# Mutating a minibinder against an Undibacterium DUF1842 protein

Our target is a DUF1842 domain-containing protein from Undibacterium: MGAAMTRQAPASFQASYLLESSSEFGSSLKLELCVDTMLKRIRGICHVQRGPVQFDLELDGGYSELARQCGRDGEGGEQALQVNLVGNPRTIPLRDSALLLKMRLTPDWKAGRADYHLFSRKIDDALVRQDDKWLGR

We start from this helical minibinder of 67 residues: SREKFALVRAFMIFADKLDKKIEKAKKNGEDSSKYEKQVKTLDSIYEEGVKTGDYEKAIEEMEKLMN

Predicted complex (target, then binder):
Amino acid sequence: MGAAMTRQAPASFQASYLLESSSEFGSSLKLELCVDTMLKRIRGICHVQRGPVQFDLELDGGYSELARQCGRDGEGGEQALQVNLVGNPRTIPLRDSALLLKMRLTPDWKAGRADYHLFSRKIDDALVRQDDKWLGR
Amino acid sequence: SREKFALVRAFMIFADKLDKKIEKAKKNGEDSSKYEKQVKTLDSIYEEGVKTGDYEKAIEEMEKLMN
Repeated sequence: MGAAMTRQAPASFQASYLLESSSEFGSSLKLELCVDTMLKRIRGICHVQRGPVQFDLELDGGYSELARQCGRDGEGGEQALQVNLVGNPRTIPLRDSALLLKMRLTPDWKAGRADYHLFSRKIDDALVRQDDKWLGR
Repeated sequence: SREKFALVRAFMIFADKLDKKIEKAKKNGEDSSKYEKQVKTLDSIYEEGVKTGDYEKAIEEMEKLMN
């Protein structure tokens, strides 16, 4: 599994996140993503929980690397990753996506913030944290 | 199933409406207990719908609750 001369991230890798809202009435979103670094495409599953309701959405989208204008703040300060995902139930084509999700992550893919629209609800500035449970081995 | 997802969607939309009413009431210093009780009723309707599998009936009950 060498990366010598290329100096690039693996061709694909998995990442898992937990999105937490500052609102006491928000949903819990857990993401399991597969990232294709060659095409900058992302697929995965979003597990949604709100009260007694739990369901999954199939995720599809991509990412881009945002250039930083200046700054030397250390890790995460030189550039960011802009992730855009849509989520829909696996078996039902929808005219409007059930989930529209925009995340801005640190370049190491470990942390960030998200804005999302889940059905009729808009959530701004949710905290994105890497979920160690799904990064195990 | 397509029918179960319709129930999930209905729940999420109605829960959001109730959440907004609760947030507004608390922001204004008003009593939110009516809406919080409606959320619990919404939860129960969902749970019964999943238990019985009669998703259309559950959706109708949710609509009655919100009207």

Let's look at the site. The target offers a hydrophobic stretch that includes P52, V53, F55, I92 and F119, along with F25 and the charged residues E24, R50 and R121. The binder lays its first helix across this surface, with some help from its second.

Every structure and effect here comes from computation, and none from experiment. In each round we mutate the best design so far, the parent sequence, and compare the variant with it.

## Round 1: F5T and R9K

Both mutations are in helix 1. Binder F5 sits among target F55, L57, P89, I92 and F119, and binder R9 also leans on F119.

Predicted affinity is far lower. The variant cannot be placed reliably on the target, so we have no new contacts to read. Small, polar threonine probably cannot replace a ring in such greasy surroundings, although R9K may share the blame.

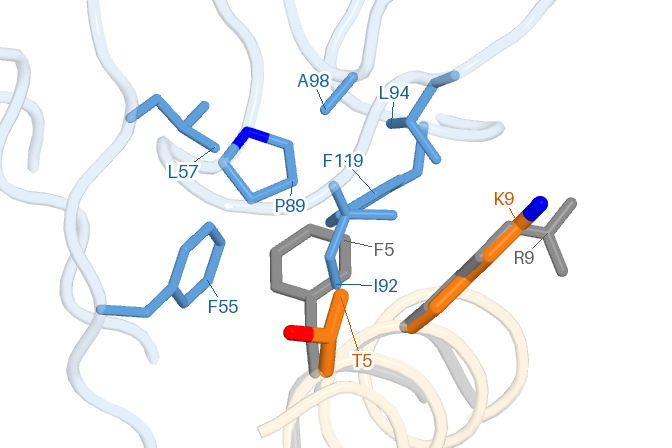
F5T and R9K, laid onto the parent's pose near target F55, I92 and F119, with old side chains gray, new ones orange and target residues blue. In every panel, a dashed line is a polar contact in that particular model; the text counts only contacts that most of the models share.

## Round 2: D19A and E56K

Binder D19, in helix 1, touches target F25 and forms salt bridges with R50 and R121. Binder E56, in helix 3, has no lasting contact.

The pair is computed to be unfavorable. A19 only grazes the aspartate's partners and K56 stays off the interface, so the lost salt bridges are the likelier cause.

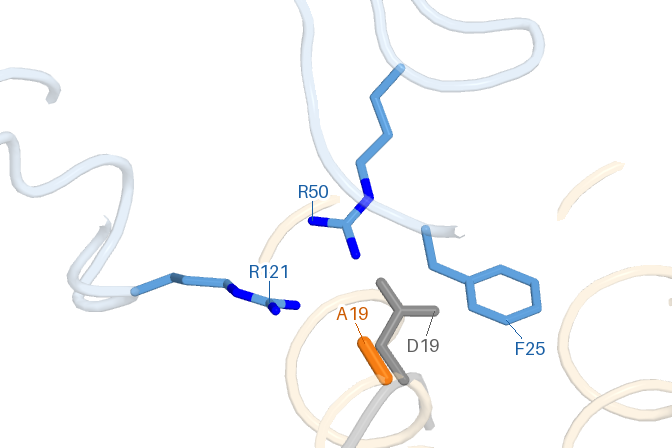
D19A beside target F25, R50 and R121.

## Round 3: V8I and K26R

Now we go toward opposite ends of helix 1. V8 rests on target V53 and F55, while the binder's K26 pairs with target E24.

This variant outperforms in silico and becomes the parent sequence. I8 and R26 keep the same partners, so the contacts alone don't explain the gain. Isoleucine's extra carbon may fill the hydrophobic space more snugly, but we cannot separate the two mutations.

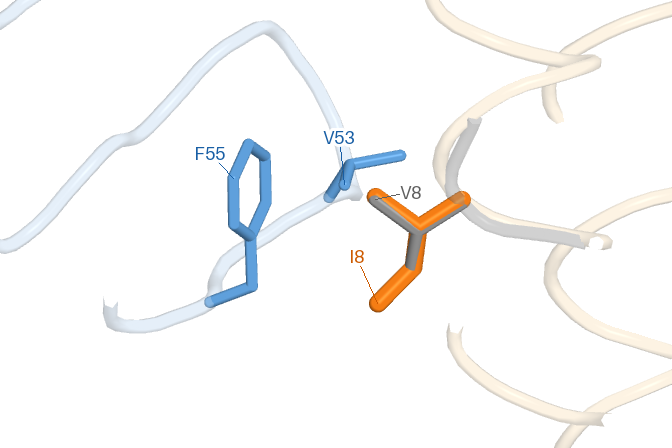
V8I with target V53 and F55.

## Round 4: M12F and V39I

M12, midway along helix 1, lies against target R50, F55 and F119. Binder V39, in helix 2, just brushes R50.

These mutations are expected to enhance affinity, and we carry both forward. F12 keeps methionine's partners and adds target V48, V53 and L118, whereas I39 remains marginal. Nearby, binder I8 reaches target F119, and binder F11 trades target P52 for R50. I suspect the broad, rigid ring fills this patch better, though it is not tested alone.

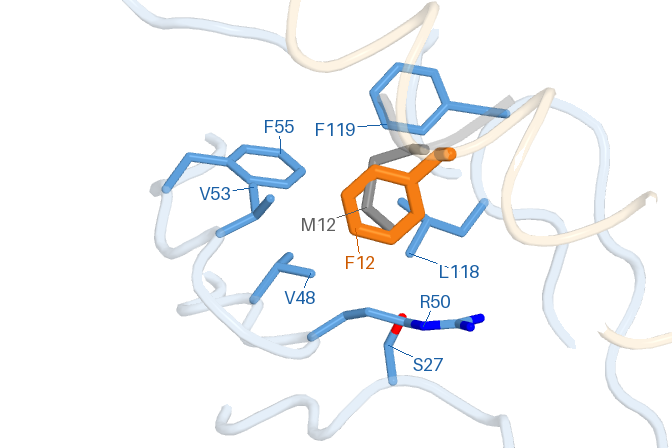
M12F among target V48, R50, V53, F55, L118 and F119.

## Round 5: F12I, A15D and E61K

We have just seen binder F12 spanning the patch from target V48 to F119. A turn further on, A15 skims target R50, and E61 in helix 3 has no stable partner.

The variant is predicted to bind far worse. I12 loses target V48, V53 and L118, and binder I8 and F11 revert to their earlier contacts. D15 does form a salt bridge with target R50, while K61 stays uninvolved. A new ion pair apparently cannot make up for the lost packing, and may carry its own cost in shed water.

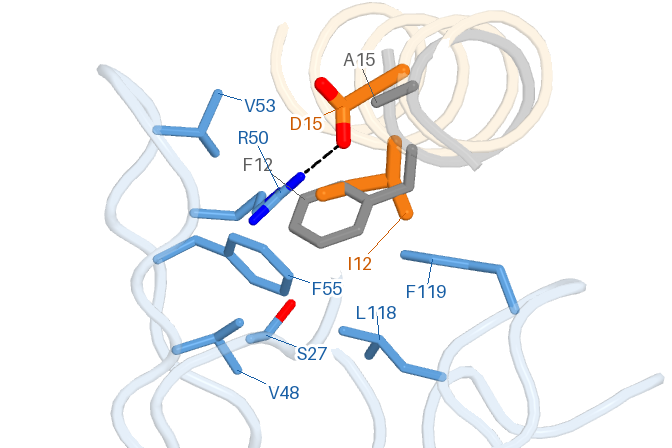
F12I and A15D facing target V48, R50, V53, F55, L118 and F119.

## Round 6: F11Y, A15H and D19A

In helix 1, F11 touches target R50 and V53, and A15 hardly reaches R50. Binder D19 still contacts target F25 and bridges to R50 and R121.

Predicted affinity is higher, and all three mutations enter the parent sequence. Y11 adds target P52, while H15 lies against target F25 and R50 and hydrogen-bonds to that arginine. A19 retains only F25. Elsewhere, binder D16 gains a salt bridge with target R50, and binder I39 meets F25.

Notice that D19A also belongs to the unfavorable pair in round 2. Here H15 and D16 plausibly take over the job of engaging R50, which would make alanine tolerable without making it helpful.

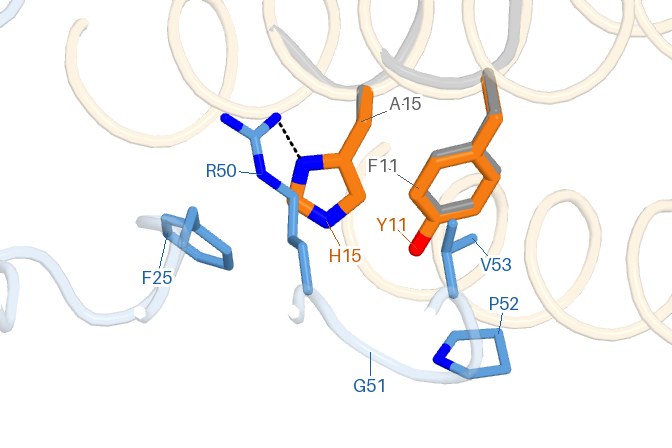
F11Y and A15H with target F25, R50, P52 and V53.

## Round 7: F5Y and I8W

Binder F5 now nestles among target F55, L57, P89, I92, L94 and F119. Binder I8 touches target V53, F55 and F119.

The variant underperforms in silico. Y5 picks up target A98 but leaves F55 and L57, and W8 loses F119. The hydroxyl may be unwelcome in this nonpolar pocket, or the bulky tryptophan may shift the helix.

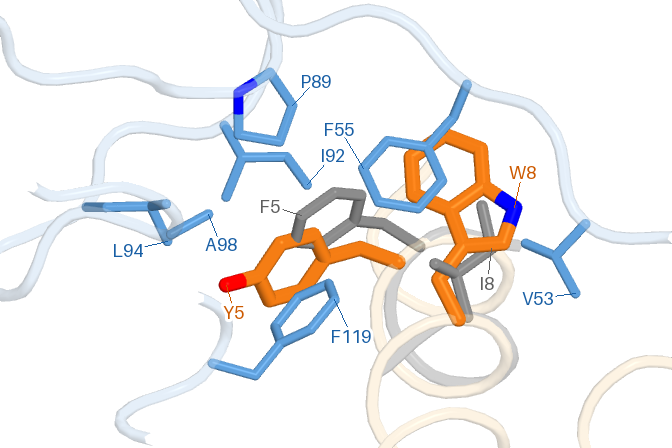
F5Y and I8W near target V53, F55, P89, I92, A98 and F119.

## Round 8: S1P and D16N

S1, at the binder's tip, glances off target I92. Binder D16 pairs with target R50 and lies against R121.

Together the mutations are expected to reduce affinity. P1 only brushes target T91. N16 keeps R121 and hydrogen-bonds to target R50 and the F119 backbone, while binder E23 gains a salt bridge with R121. These additions seem not to replace a negative charge beside R50, though proline may also contribute.

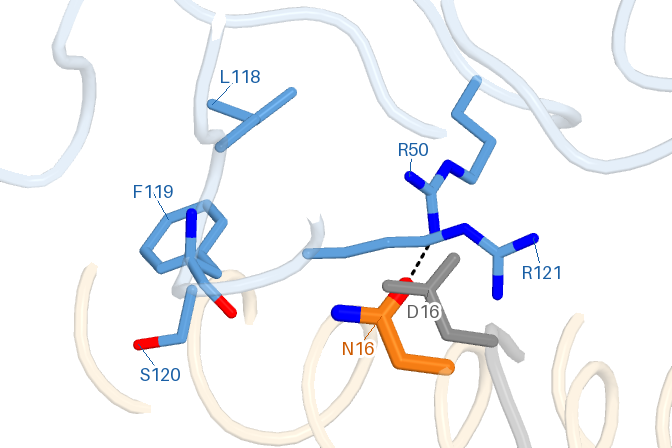
D16N with target R50, F119 and R121.

## Round 9: F5A and Y46F

We return to binder F5 in its hydrophobic pocket, along with Y46 in helix 2, which covers target P52 and V53.

The result is computed to be strongly unfavorable. F46 keeps both partners, but A5 holds only target I92. The likely problem is the space left when a methyl group replaces the aromatic side chain.

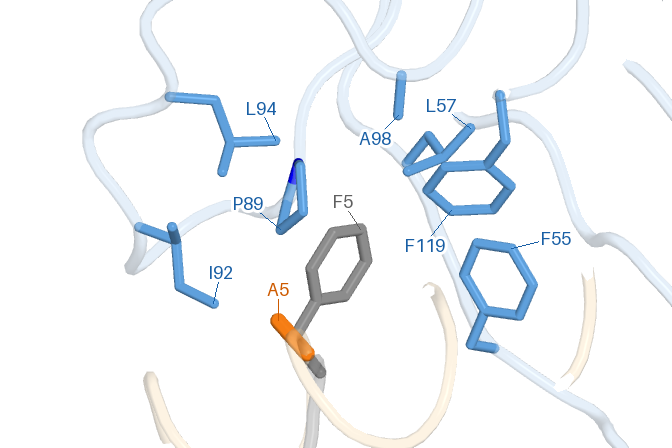
F5A amid target F55, L57, P89, I92, L94 and F119.

## Round 10: D16R and A19F

Binder D16 engages target R50 and R121, and a turn away, A19 touches target F25.

Predicted affinity is much lower. R16 keeps R121 but loses the salt bridge, F19 contacts both F25 and R121, and binder F12 slips off target V48 and V53. A positive charge probably suits these arginines poorly, and the added bulk may disturb packing further along the helix.

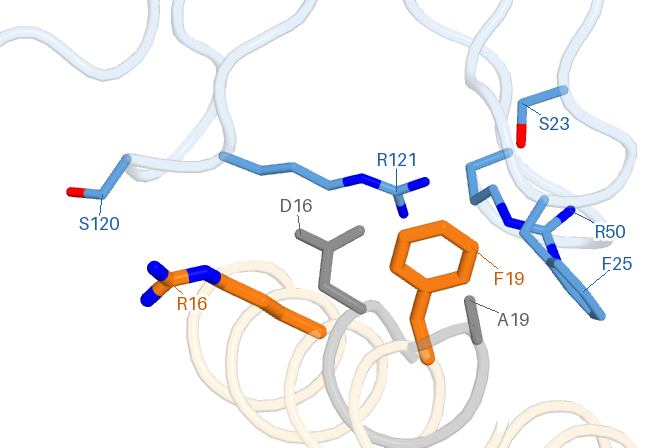
D16R and A19F beside target F25, R50 and R121.

## Round 11: Y11D and I13V

Binder Y11 spreads over target R50, P52 and V53, whereas I13, on the same helix, makes no consistent contact.

This pair underperforms badly in silico. D11 forms a salt bridge with R50 but gives up the ring's packing, and V13 scarcely reaches target S120. Binder H15 also loses target F25, and binder D16 loses its bridge. The new aspartate may simply compete for R50 while leaving hydrophobic surface uncovered.

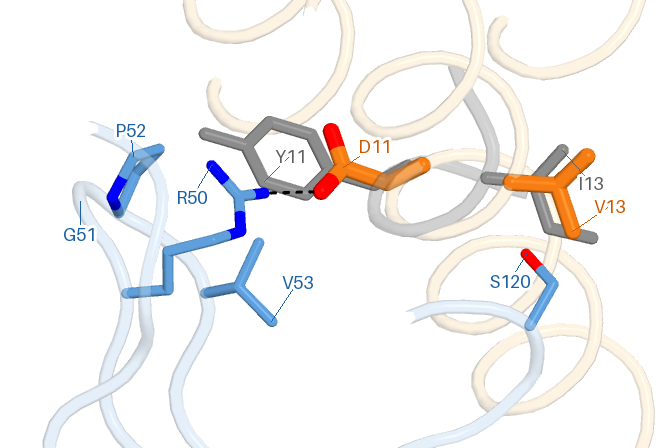
Y11D and I13V with target R50, P52, V53 and S120.

## Round 12: Y11R, Y46P and E47D

All three binder residues touch target P52. Y11 and Y46 also share target V53, and Y11 reaches R50.

The variant is predicted to bind much worse. R11 keeps only V53, P46 and D47 make no sustained contact, and binder I8 loses target V53 and F119. Proline may well distort helix 2, but any of the three could be costly.

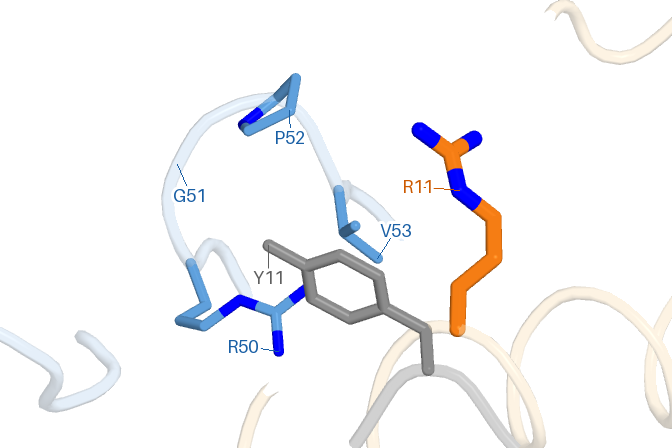
Y11R next to target R50, P52 and V53.

## Round 13: D16Q and E23Q

Binder D16 has its salt bridge to target R50 and its contact with R121. Later in helix 1, E23 lightly touches target S23, F25 and R121.

Neutralizing both is expected to reduce affinity. Q23 settles against F25, but Q16 retains only R121. As with asparagine, the missing charge at position 16 is a reasonable explanation.

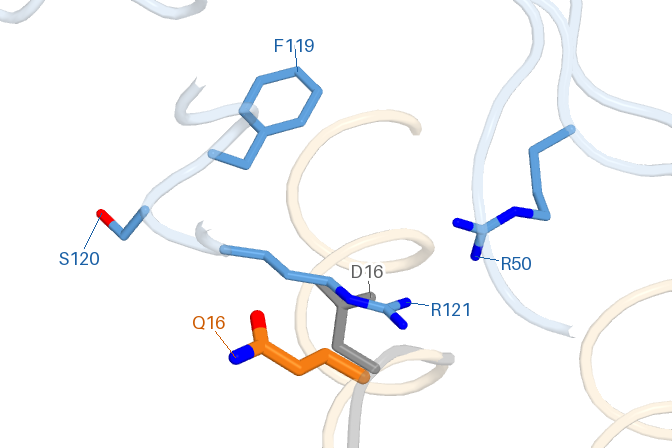
D16Q near target R50 and R121.

## Round 14: F5W and D16Y

Here we mutate binder F5, in the pocket between target F55 and I92, together with D16, beside target R50 and R121.

Predicted affinity is lower. W5 keeps target F55, L57, P89 and F119 but loses I92 and L94. Y16 touches R121 with no bridge to R50, and binder F12 loses target V48. Both an ill-fitting ring and the lost charge could matter.

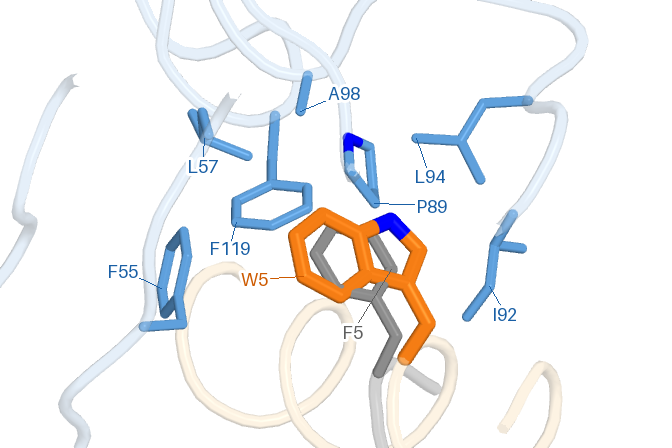
F5W among target F55, L57, P89, I92, L94 and F119.

## Round 15: F12L and E23R

Binder F12 contacts target V48, R50, V53, F55, L118 and F119. Binder E23 sits at the fringe, by target S23, F25 and R121.

The combination is computed to be highly unfavorable. L12 loses V48, V53 and L118, just as isoleucine does, and binder I8 loses F119. R23 merely grazes S23 and F25. Aliphatic side chains seem unable to match the ring's reach, though the charge reversal may add to the loss.

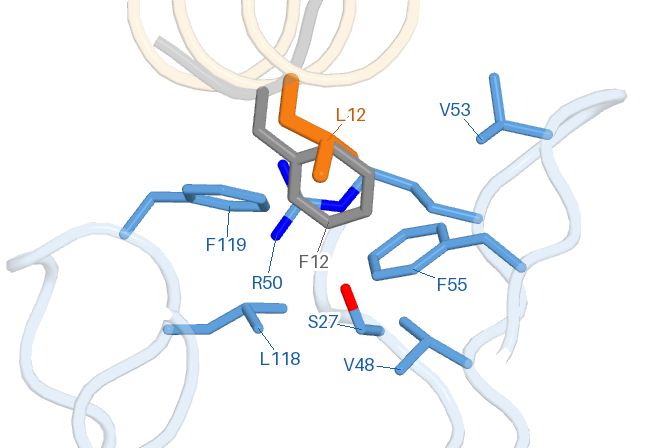
F12L facing target V48, R50, V53, F55, L118 and F119.

## Round 16: D16F and A19Q

In the parent sequence, binder D16 engages target R50 and R121, and binder A19 rests on target F25.

This variant is predicted to bind worse. F16 still touches R121 and Q19 still touches F25, so the lost salt bridge with R50 is again my main suspect.

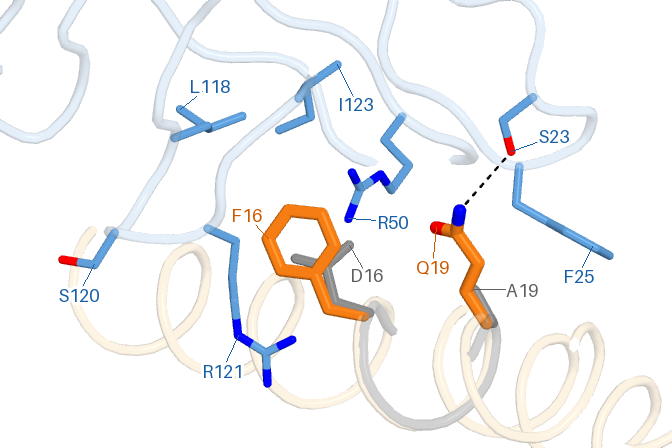
D16F and A19Q with target F25, R50 and R121.

## The design with V8I, F11Y, M12F, A15H, D19A, K26R and V39I

The best design overall is the one from round 6: SREKFALIRAYFIFHDKLAKKIEKARKNGEDSSKYEKQIKTLDSIYEEGVKTGDYEKAIEEMEKLMN

It combines the mutations of rounds 3, 4 and 6. It is predicted to bind far better than the starting design, and its interface is modelled with confidence.

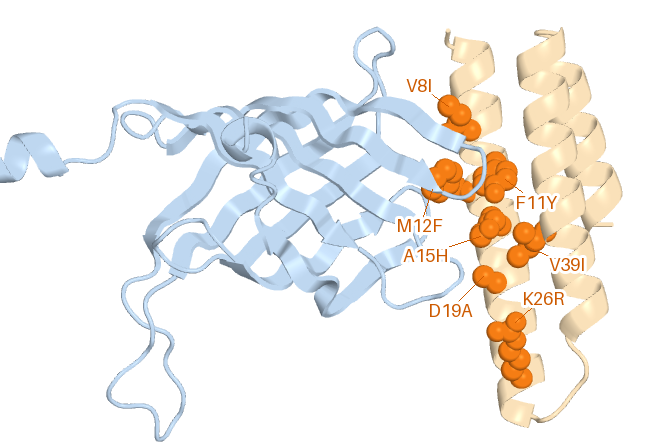
The whole final complex, with the target pale blue, the binder pale orange and side chains that differ from the start as orange spheres.

## What this target wants from a binder

So what do the predictions favor? Our mutations always come in groups, so these lessons are inferences. Helix 1 carries most of the interface, with phenylalanines at binder positions 5 and 12 filling hydrophobic patches and isoleucine at 8 between them. Around target R50, the predictions favor an aromatic ring at binder position 11, a hydrogen-bonding histidine at 15 and a negatively charged aspartate at 16. With those in place, alanine is tolerated at 19. At the edges, the best design keeps a positive residue at 26 for target E24, and a ring at 46 over target P52 and V53.

The predictions argue against shrinking or enlarging binder F5, replacing the ring at 12 with an aliphatic chain, putting a charge at 11, removing the charge at 16, or placing proline at 46. Above all, they favor keeping aromatic packing over trading it for a new salt bridge.